Q: The target is a TNFR-Cys domain-containing protein from Ancylostoma: MQDLDSMHLPDYSSLMTALQQLSSKIDSILPLLERLELDNELLLERTGKIMALTAPKSNCVFCPVEENRDSHYSSRCCKYADPVSRTVQDGKLGLCLKCLKSSHGDDCRVACVGCGLGHNQLLCNSKRPHFASKRPRN

The starting minibinder is: NLKKFLKRLYKRLKRQLKKLKSLLREIKKVIKFMQKLIKNGKISKKEVKFPFKVLKKKMKKVKKRIRKTKRKLKKIKRQLKKM

Structure prediction before any mutation:
């Protein structure tokens, strides 16, 4: 009576059978996964668009939402409290020095309400004189 | 709800990644067995040249899909953390 345990060793015929079975399995599975991949890419794109449209905004232009858990405003930011650090962060984030929105190619009409020069009030190094509240008419 | 949808997609992609990794392990096991038979003189490299070339092409396709699936899982995980 033959020892069946020693007959589990693979040979050429077993290799060819395993190769054919594996190739058939790959050919049946990969097209299904390719179709699923296309569906997933479309879903992720739509999800990303929805998240971008509904994303919470930080009240501070210098701090991302993750770093603004207390919801502070830009003027009360402790991390970027001085005009030099604010100006550096403004440039790092790609923000306009005048309006603090995303950098744009057009001439920006914003001027500092305190000193009148071409920067945002939050970036101003000038000490304010006695306060004179004056708002331009629309 | 969007969070629930993303969790469902994450689970589906993890299941597909598991299937792909299992398939890659099967491919590697067959390659290792073929190399052993060649080393032991039981088959010649010439006898398996074509099937081996075909299997390597399919292994590349499986590896590519594993990479793509991992990237999508990372992206979904980051989106879930923001929620």
């Amino acid at each position: 009576m033959q020892d069946l345990d020693s007959m589990h060793l693979p040979d050429y015929s077993s290799l060819m059978t395993a190769l054919q079975q594996l190739s058939s399995k790959i050919d049946s599975i990969l097209p299904l996964l390719e179709r699923l991949e296309l569906d997933n890419e479309l879903l992720l794109e739509r999800t990303g668009k929805i998240m971008a449209l509904t994303a919470p905004k930080s009240n501070c232009v210098f701090c991302p939402v993750e770093e603004n858990r207390d919801s502070h405003y830009s003027s009360r930011c402790c991390k970027y409290a001085d005009p030099v650090s604010r100006t550096v962060q403004d440039g790092k984030l790609g923000l306009c020095l005048k309006c603090l929105k995303s950098s744009h190619g057009d001439d920006c009409r914003v001027a500092c309400v305190g000193c009148g020069l071409g920067h945002n009030q939050l970036l101003c190094n000038s000490k304010r004189p006695h306060f004179a509240s004056k708002r331009p008419r629309n | 709800n969007l969070k629930k949808f993303l969790k469902r997609l994450y689970k589906r992609l993890k299941r597909q990644l598991k299937k792909l990794k299992s398939l890659l392990r099967e491919i590697k096991k067959v390659i290792k067995f073929m190399q052993k038979l060649i080393k032991n003189g039981k088959i010649s490299k010439k006898e398996v040249k074509f099937p081996f070339k075909v299997l390597k092409k399919k292994m590349k396709k499986v590896k590519k899909r594993i990479r793509k699936t991992k990237r999508k899982l990372k992206k979904i995980k980051r989106q879930l953390k923001k929620m």

A: Every structure and outcome here is a computational prediction, not a laboratory measurement.

Q: The first variant makes binder mutations F5Y, I43Y, R65Q and Q79K. The original residues touch target L43, Y12, E34/E37 and M51, respectively. What happens?

A: Predicted binding is sharply reduced, so the start remains the template. No reliable pose emerges, leaving the cause unclear.

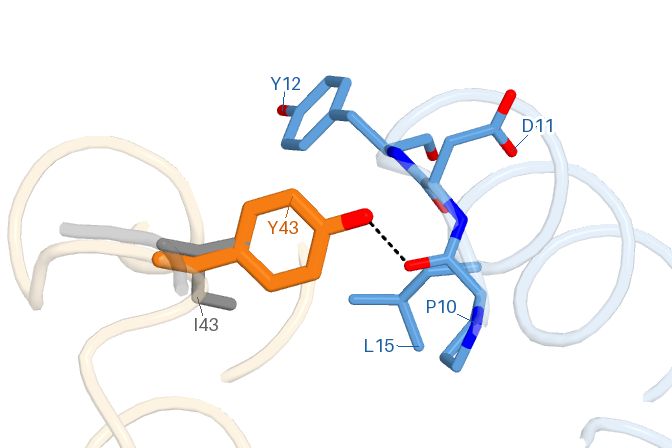
Binder I43Y near target P10, D11, Y12 and L15, with the old side chain gray, the new one orange and target residues blue. These views use one predicted model apiece and draw its polar contacts as dashes; some don't hold up in repeat predictions, and the text doesn't count them.

Q: What about E26D, M34V, Q79E and M83K? E26 forms a salt bridge with target K25, M34 meets target L15 and L19, and the others lie by target M51.

A: This falls far behind in the prediction, without a dependable pose. Shortening side chains at 26 and 34 might cost reach, but no mutation is isolated.

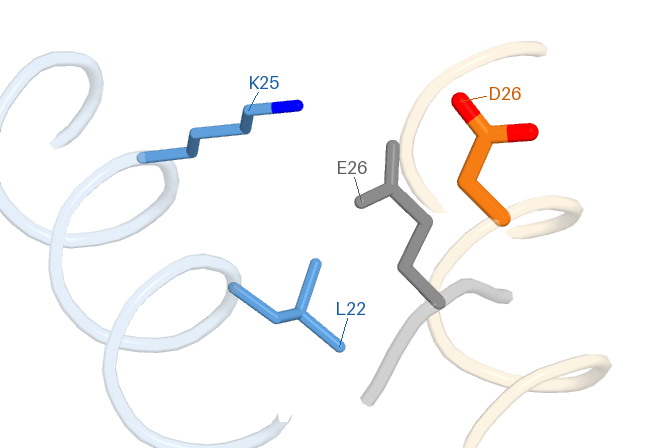
Binder E26D near target L22 and K25.

Q: Next come F5Y, R12V, Q16D and M83I. R12 hydrogen-bonds to target N40, while F5, Q16 and M83 border target L43, L33 and M51.

A: Predicted binding is essentially unchanged, and the template stays. Y5 and V12 make no lasting contact, while D16 still meets target L33. The lost interactions seem dispensable.

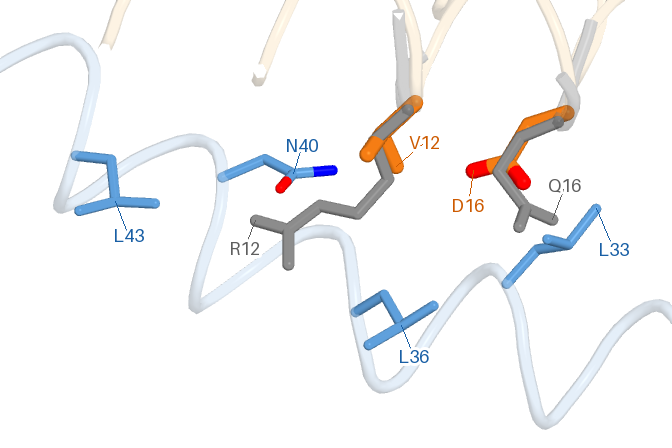
Binder Q16D and R12V near target L33, L36, N40 and L43.

Q: And L6S, F33Y, M34F and K68E? L6 touches target T47, F33 and M34 share target L15, and K68 pairs with target E37.

A: Together they are expected to hurt. S6 and Y33 only graze the target, although F34 keeps the methionine's contacts. E68 puts a negative charge beside target E37, so repulsion probably contributes.

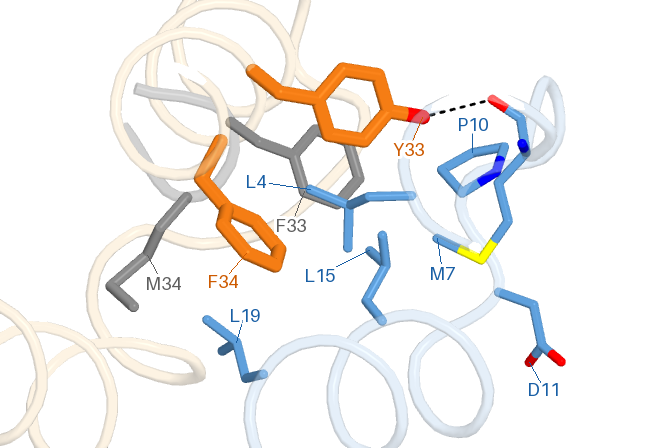
Binder F33Y and M34F near target L4, M7, P10, D11, L15 and L19.

Q: How about L6M, E26L, L37D and K58L? The first three contact target T47, K25 and L15; K58 hydrogen-bonds to target S23 and pairs with target D27.

A: The set is predicted to weaken binding greatly, and no pose is trustworthy. Placing aspartate against a leucine and removing salt bridges are both plausible costs.

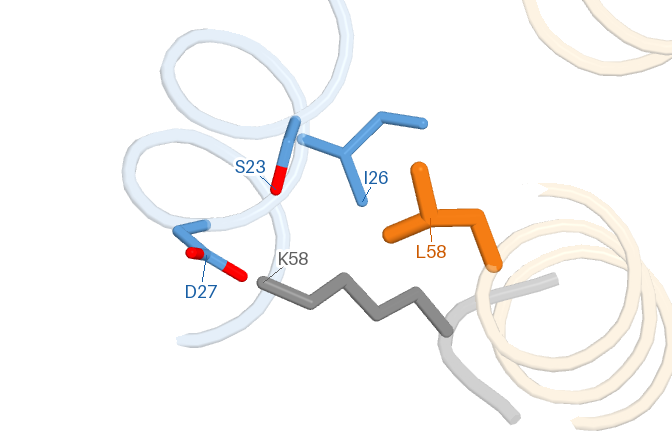
Binder K58L near target S23, I26 and D27.

Q: Consider L6M, L9I, I43V and R65K. The leucines touch target T47 and N40/L44, I43 meets target Y12, and R65 bridges to target E34 and E37.

A: The prediction is about level, so nothing carries forward. M6 and I9 rest on target L44, V43 stays on target Y12, and K65 retains the E37 bridge. Similar chemistry apparently does a similar job.

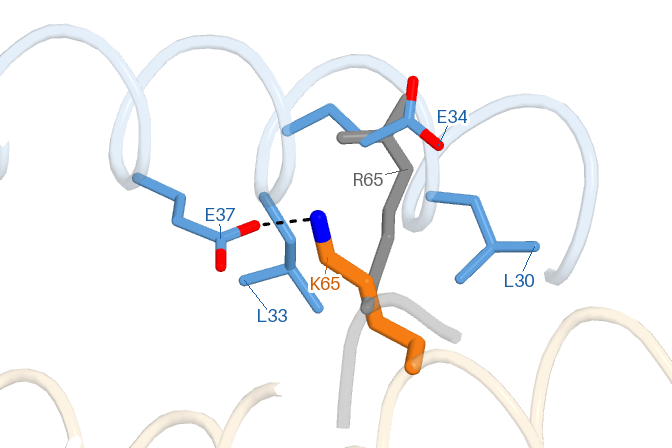
Binder R65K near target L30, L33, E34 and E37.

Q: What of L23A, V30L, P51Q and R65T? L23 lies against target K25 and I26, V30 against target L19 and L22. P51 grazes target L19, and R65 holds those salt bridges.

A: Predicted binding drops steeply, with no credible pose. Trimming L23 may remove central hydrophobic packing, though the blame cannot be assigned.

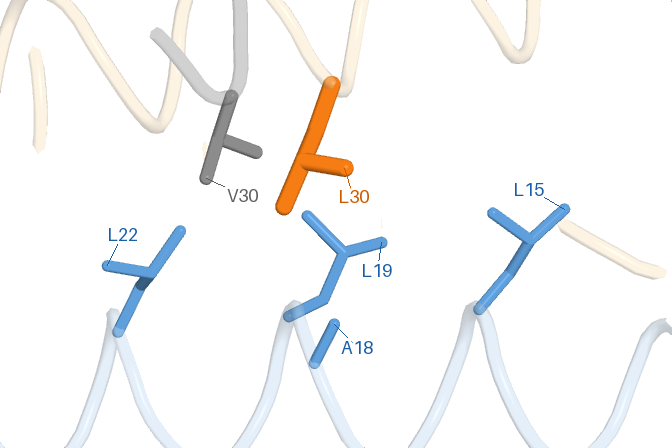
Binder V30L near target L15, A18, L19 and L22.

Q: Now take E26Q, F33M, M34F and I43Q. E26 pairs with target K25, F33 touches target L15, M34 target L15 and L19, and I43 target Y12.

A: This variant comes out ahead in the prediction and becomes the template. F34 spreads across target Y12, L15, M16 and L19, while M33 reaches target P10. Q26 trades the salt bridge for contact with target L22, and Q43 remains on Y12. Broader hydrophobic coverage probably helps, but M34F also appeared in a losing variant, so context matters.

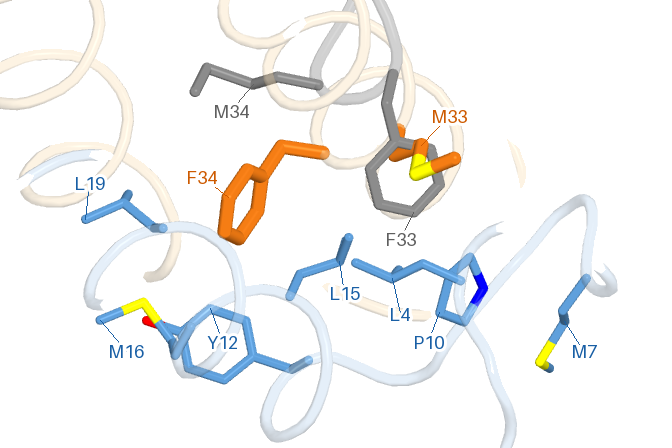
Binder F33M and M34F near target L4, M7, P10, Y12, L15, M16 and L19.

Q: From there, what do F5L, L9F, K61R and R65Q do? F5 touches target L43 and L44, L9 target N40, and both basic residues target L30, with R65 also bridging to target E34 and E37.

A: They leave predicted binding about the same and are not kept. F9 packs more widely, R61 pairs with target D27, and Q65 hydrogen-bonds to target E37. Gains may offset the lost bridges, which seem inessential here.

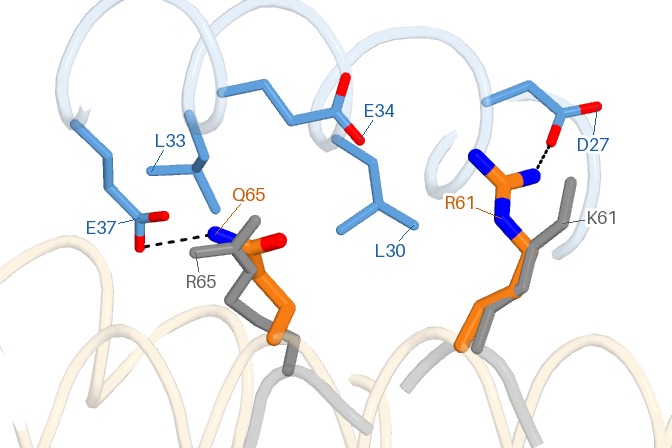
Binder R65Q and K61R near target D27, L30, L33, E34 and E37.

Q: And L2F, I27Y, F34M and Q43Y? L2 meets target M51, I27 target L22 and I26, and F34 and Q43 share target Y12.

A: No real change is predicted, so the template stands. M34 retains only target L15 and Y27 only target L22, but F2 adds target L44 and T47. Packing gained at one end may balance losses elsewhere.

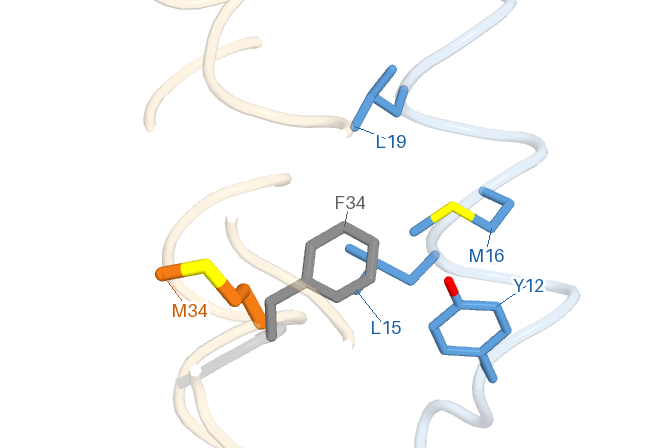
Binder F34M near target Y12, L15, M16 and L19.

Q: What about V30M, L37F, L55A and K61E? V30 brushes target L22, L37 contacts target Y12 and L15, L55 target L19, and K61 target L30.

A: Predicted binding is reduced. M30 and F37 widen their contacts, but A55 scarcely reaches target L19 and E61 sits near the like-charged target D27. Lost packing and repulsion probably outweigh the gains.

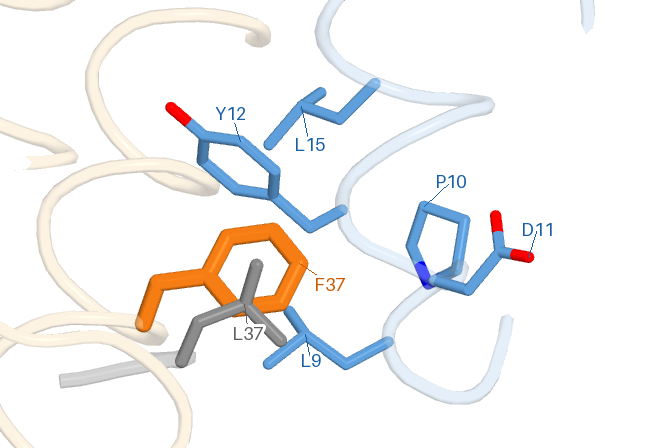
Binder L37F near target L9, P10, D11, Y12 and L15.

Q: Then R12L, F34V, V54M and V62M? R12 skims target N40, F34 covers the patch around target L15, and the valines touch target L19 and I26.

A: These are expected neither to help nor to hurt, and are dropped. V34 keeps target Y12 and L15, M54 disengages, L12 finds target L36, and M62 adds target L30. With such possible compensation, a ring at 34 appears optional.

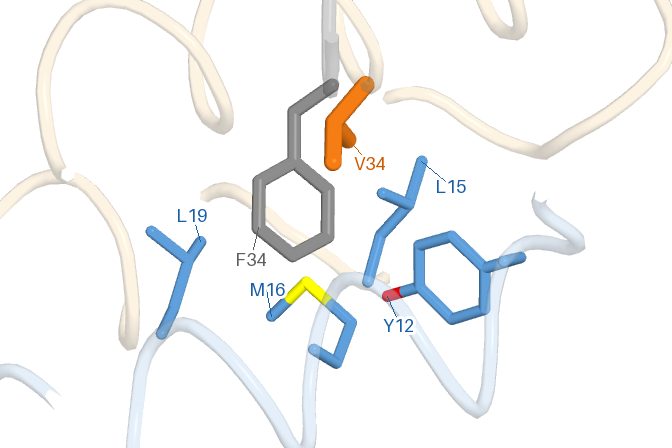
Binder F34V near target Y12, L15, M16 and L19.

Q: How do L9N, V30L, V54H and T69F fare? L9 touches target N40, V30 grazes target L22, V54 meets target L19, and T69 has no consistent partner.

A: They are predicted to strengthen binding, giving a new template. L30 settles against target A18, L19 and L22, and F69 covers target L33, L36 and E37. N9 and H54 hydrogen-bond to target N40 and S23. Larger side chains plausibly fill gaps, although V30L's earlier appearance in a much weaker prediction cautions against crediting it alone.

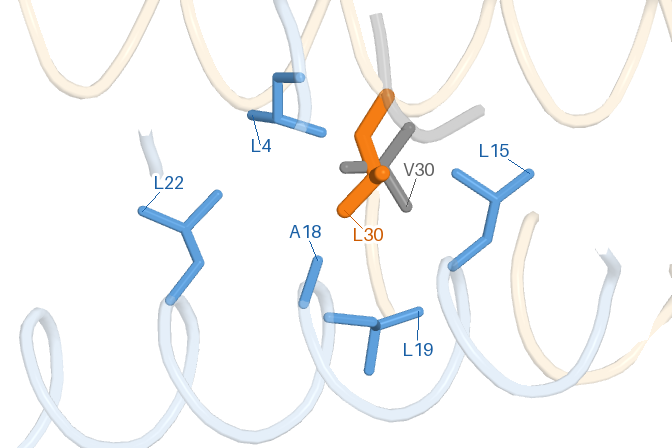
Binder V30L near target L4, L15, A18, L19 and L22.

Q: What about Q16G, K19M, K72V and Q79M? Q16 touches target L33, and K19 nothing steadily. K72 pairs with target E41, while Q79 contacts target M51 and hydrogen-bonds to the target's L44 backbone.

A: Predicted binding is improved, and this becomes the template. M19 reaches target I29, and M79 lies on target L44, T47 and M51. V72 packs against target E41, whose salt bridge passes to binder K75. Methionine likely suits these greasy surfaces; the contacts show no benefit from G16, which hardly reaches the target.

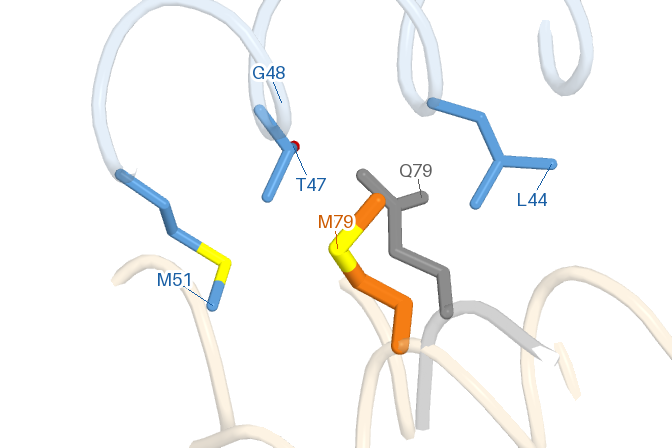
Binder Q79M near target L44, T47, G48 and M51.

Q: And F5M, Q43N, K53R and F69Y? F5 meets target L43, Q43 target Y12, and F69 target L33, L36 and E37. K53 has no regular contact.

A: Predicted binding holds steady, as does the template. M5 and N43 keep their partners, and R53 stays unengaged. Y69 loses target L36 but hydrogen-bonds to the target's L33 backbone, perhaps an even trade.

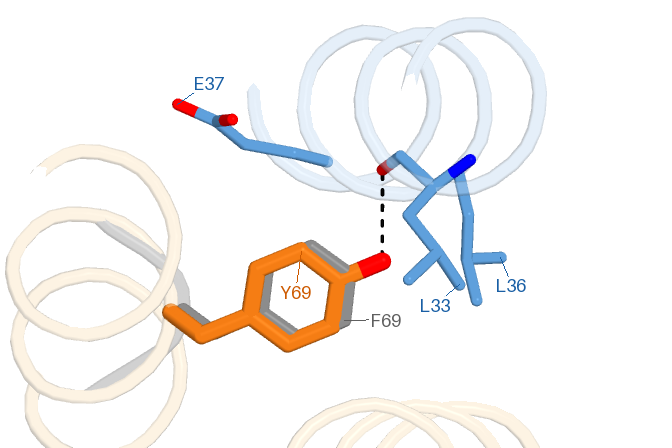
Binder F69Y near target L33, L36 and E37.

Q: Suppose the mutations are F5M, R12Q, H54L and I76Y. F5 and R12 touch target L43 and L36, H54 hydrogen-bonds to target S23, and I76 meets target N40 and L44.

A: The variant roughly ties in the prediction and is not adopted. M5 and Q12 preserve their contacts, and Y76 adds a hydrogen bond to target N40. L54 cannot bond to target S23, but binder K58 takes over, possibly cushioning the loss.

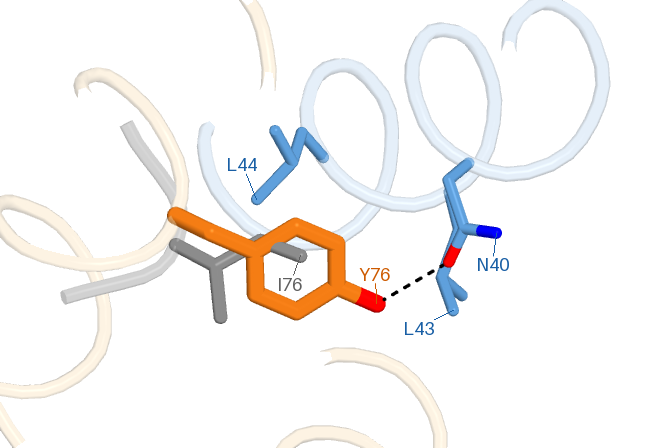
Binder I76Y near target N40, L43 and L44.

Q: What about L2Y, F5A, K36M and H54L? The original residues contact target T47, L43, L9 and L19/S23, respectively.

A: Predicted binding is effectively unchanged, so the template is retained. Y2 reaches target L43 and I50, perhaps covering for the small A5. M36 stays on target L9, and binder K58 again bonds to target S23.

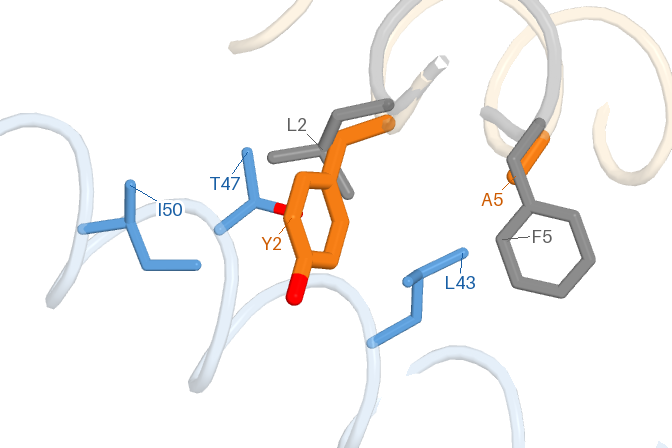
Binder L2Y and F5A near target L43, T47 and I50.

Q: Which design is best overall?

A: The one combining the sets E26Q/F33M/M34F/I43Q, L9N/V30L/V54H/T69F and Q16G/K19M/K72V/Q79M. It comes out far ahead of the start in the prediction, with a confidently modelled interface.

Its sequence is: NLKKFLKRNYKRLKRGLKMLKSLLRQIKKLIKMFQKLIKNGKQSKKEVKFPFKHLKKKMKKVKKRIRKFKRVLKKIKRMLKKM

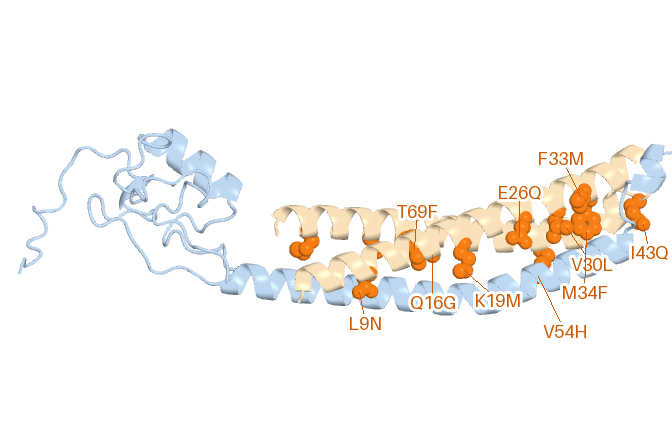
The whole final complex, with the target pale blue, the binder pale orange and side chains that differ from the start as orange spheres.

Q: What does this target want from a binder?

A: The predictions favor two helices laying hydrophobic side chains along the target's leucine-rich helical face, though mutations were only judged in groups. Binder L30, M33, F34, L37 and L55 cover the stretch from target Y12 to L22. Binder M19, L20, L23 and I27, with an aromatic residue at 69, cover target I26 to L36. Binder I76 and M79 extend the packing to target L44 and M51.

Along the edges, the predictions favor hydrogen-bond partners for target S23, from binder 54 or 58, and for target N40, from binder 9. Positive residues at binder 58, 65 and 75 complement target D27, E34/E37 and E41, although individual salt bridges can be traded. Binder positions 5, 12 and 16 tolerate varied side chains.

The changes to avoid are those found only in variants predicted to bind less well: acidic residues at binder 61 or 68 facing target acids, aspartate at hydrophobic position 37, loss of the charge at 58, and alanine in place of L23 or L55.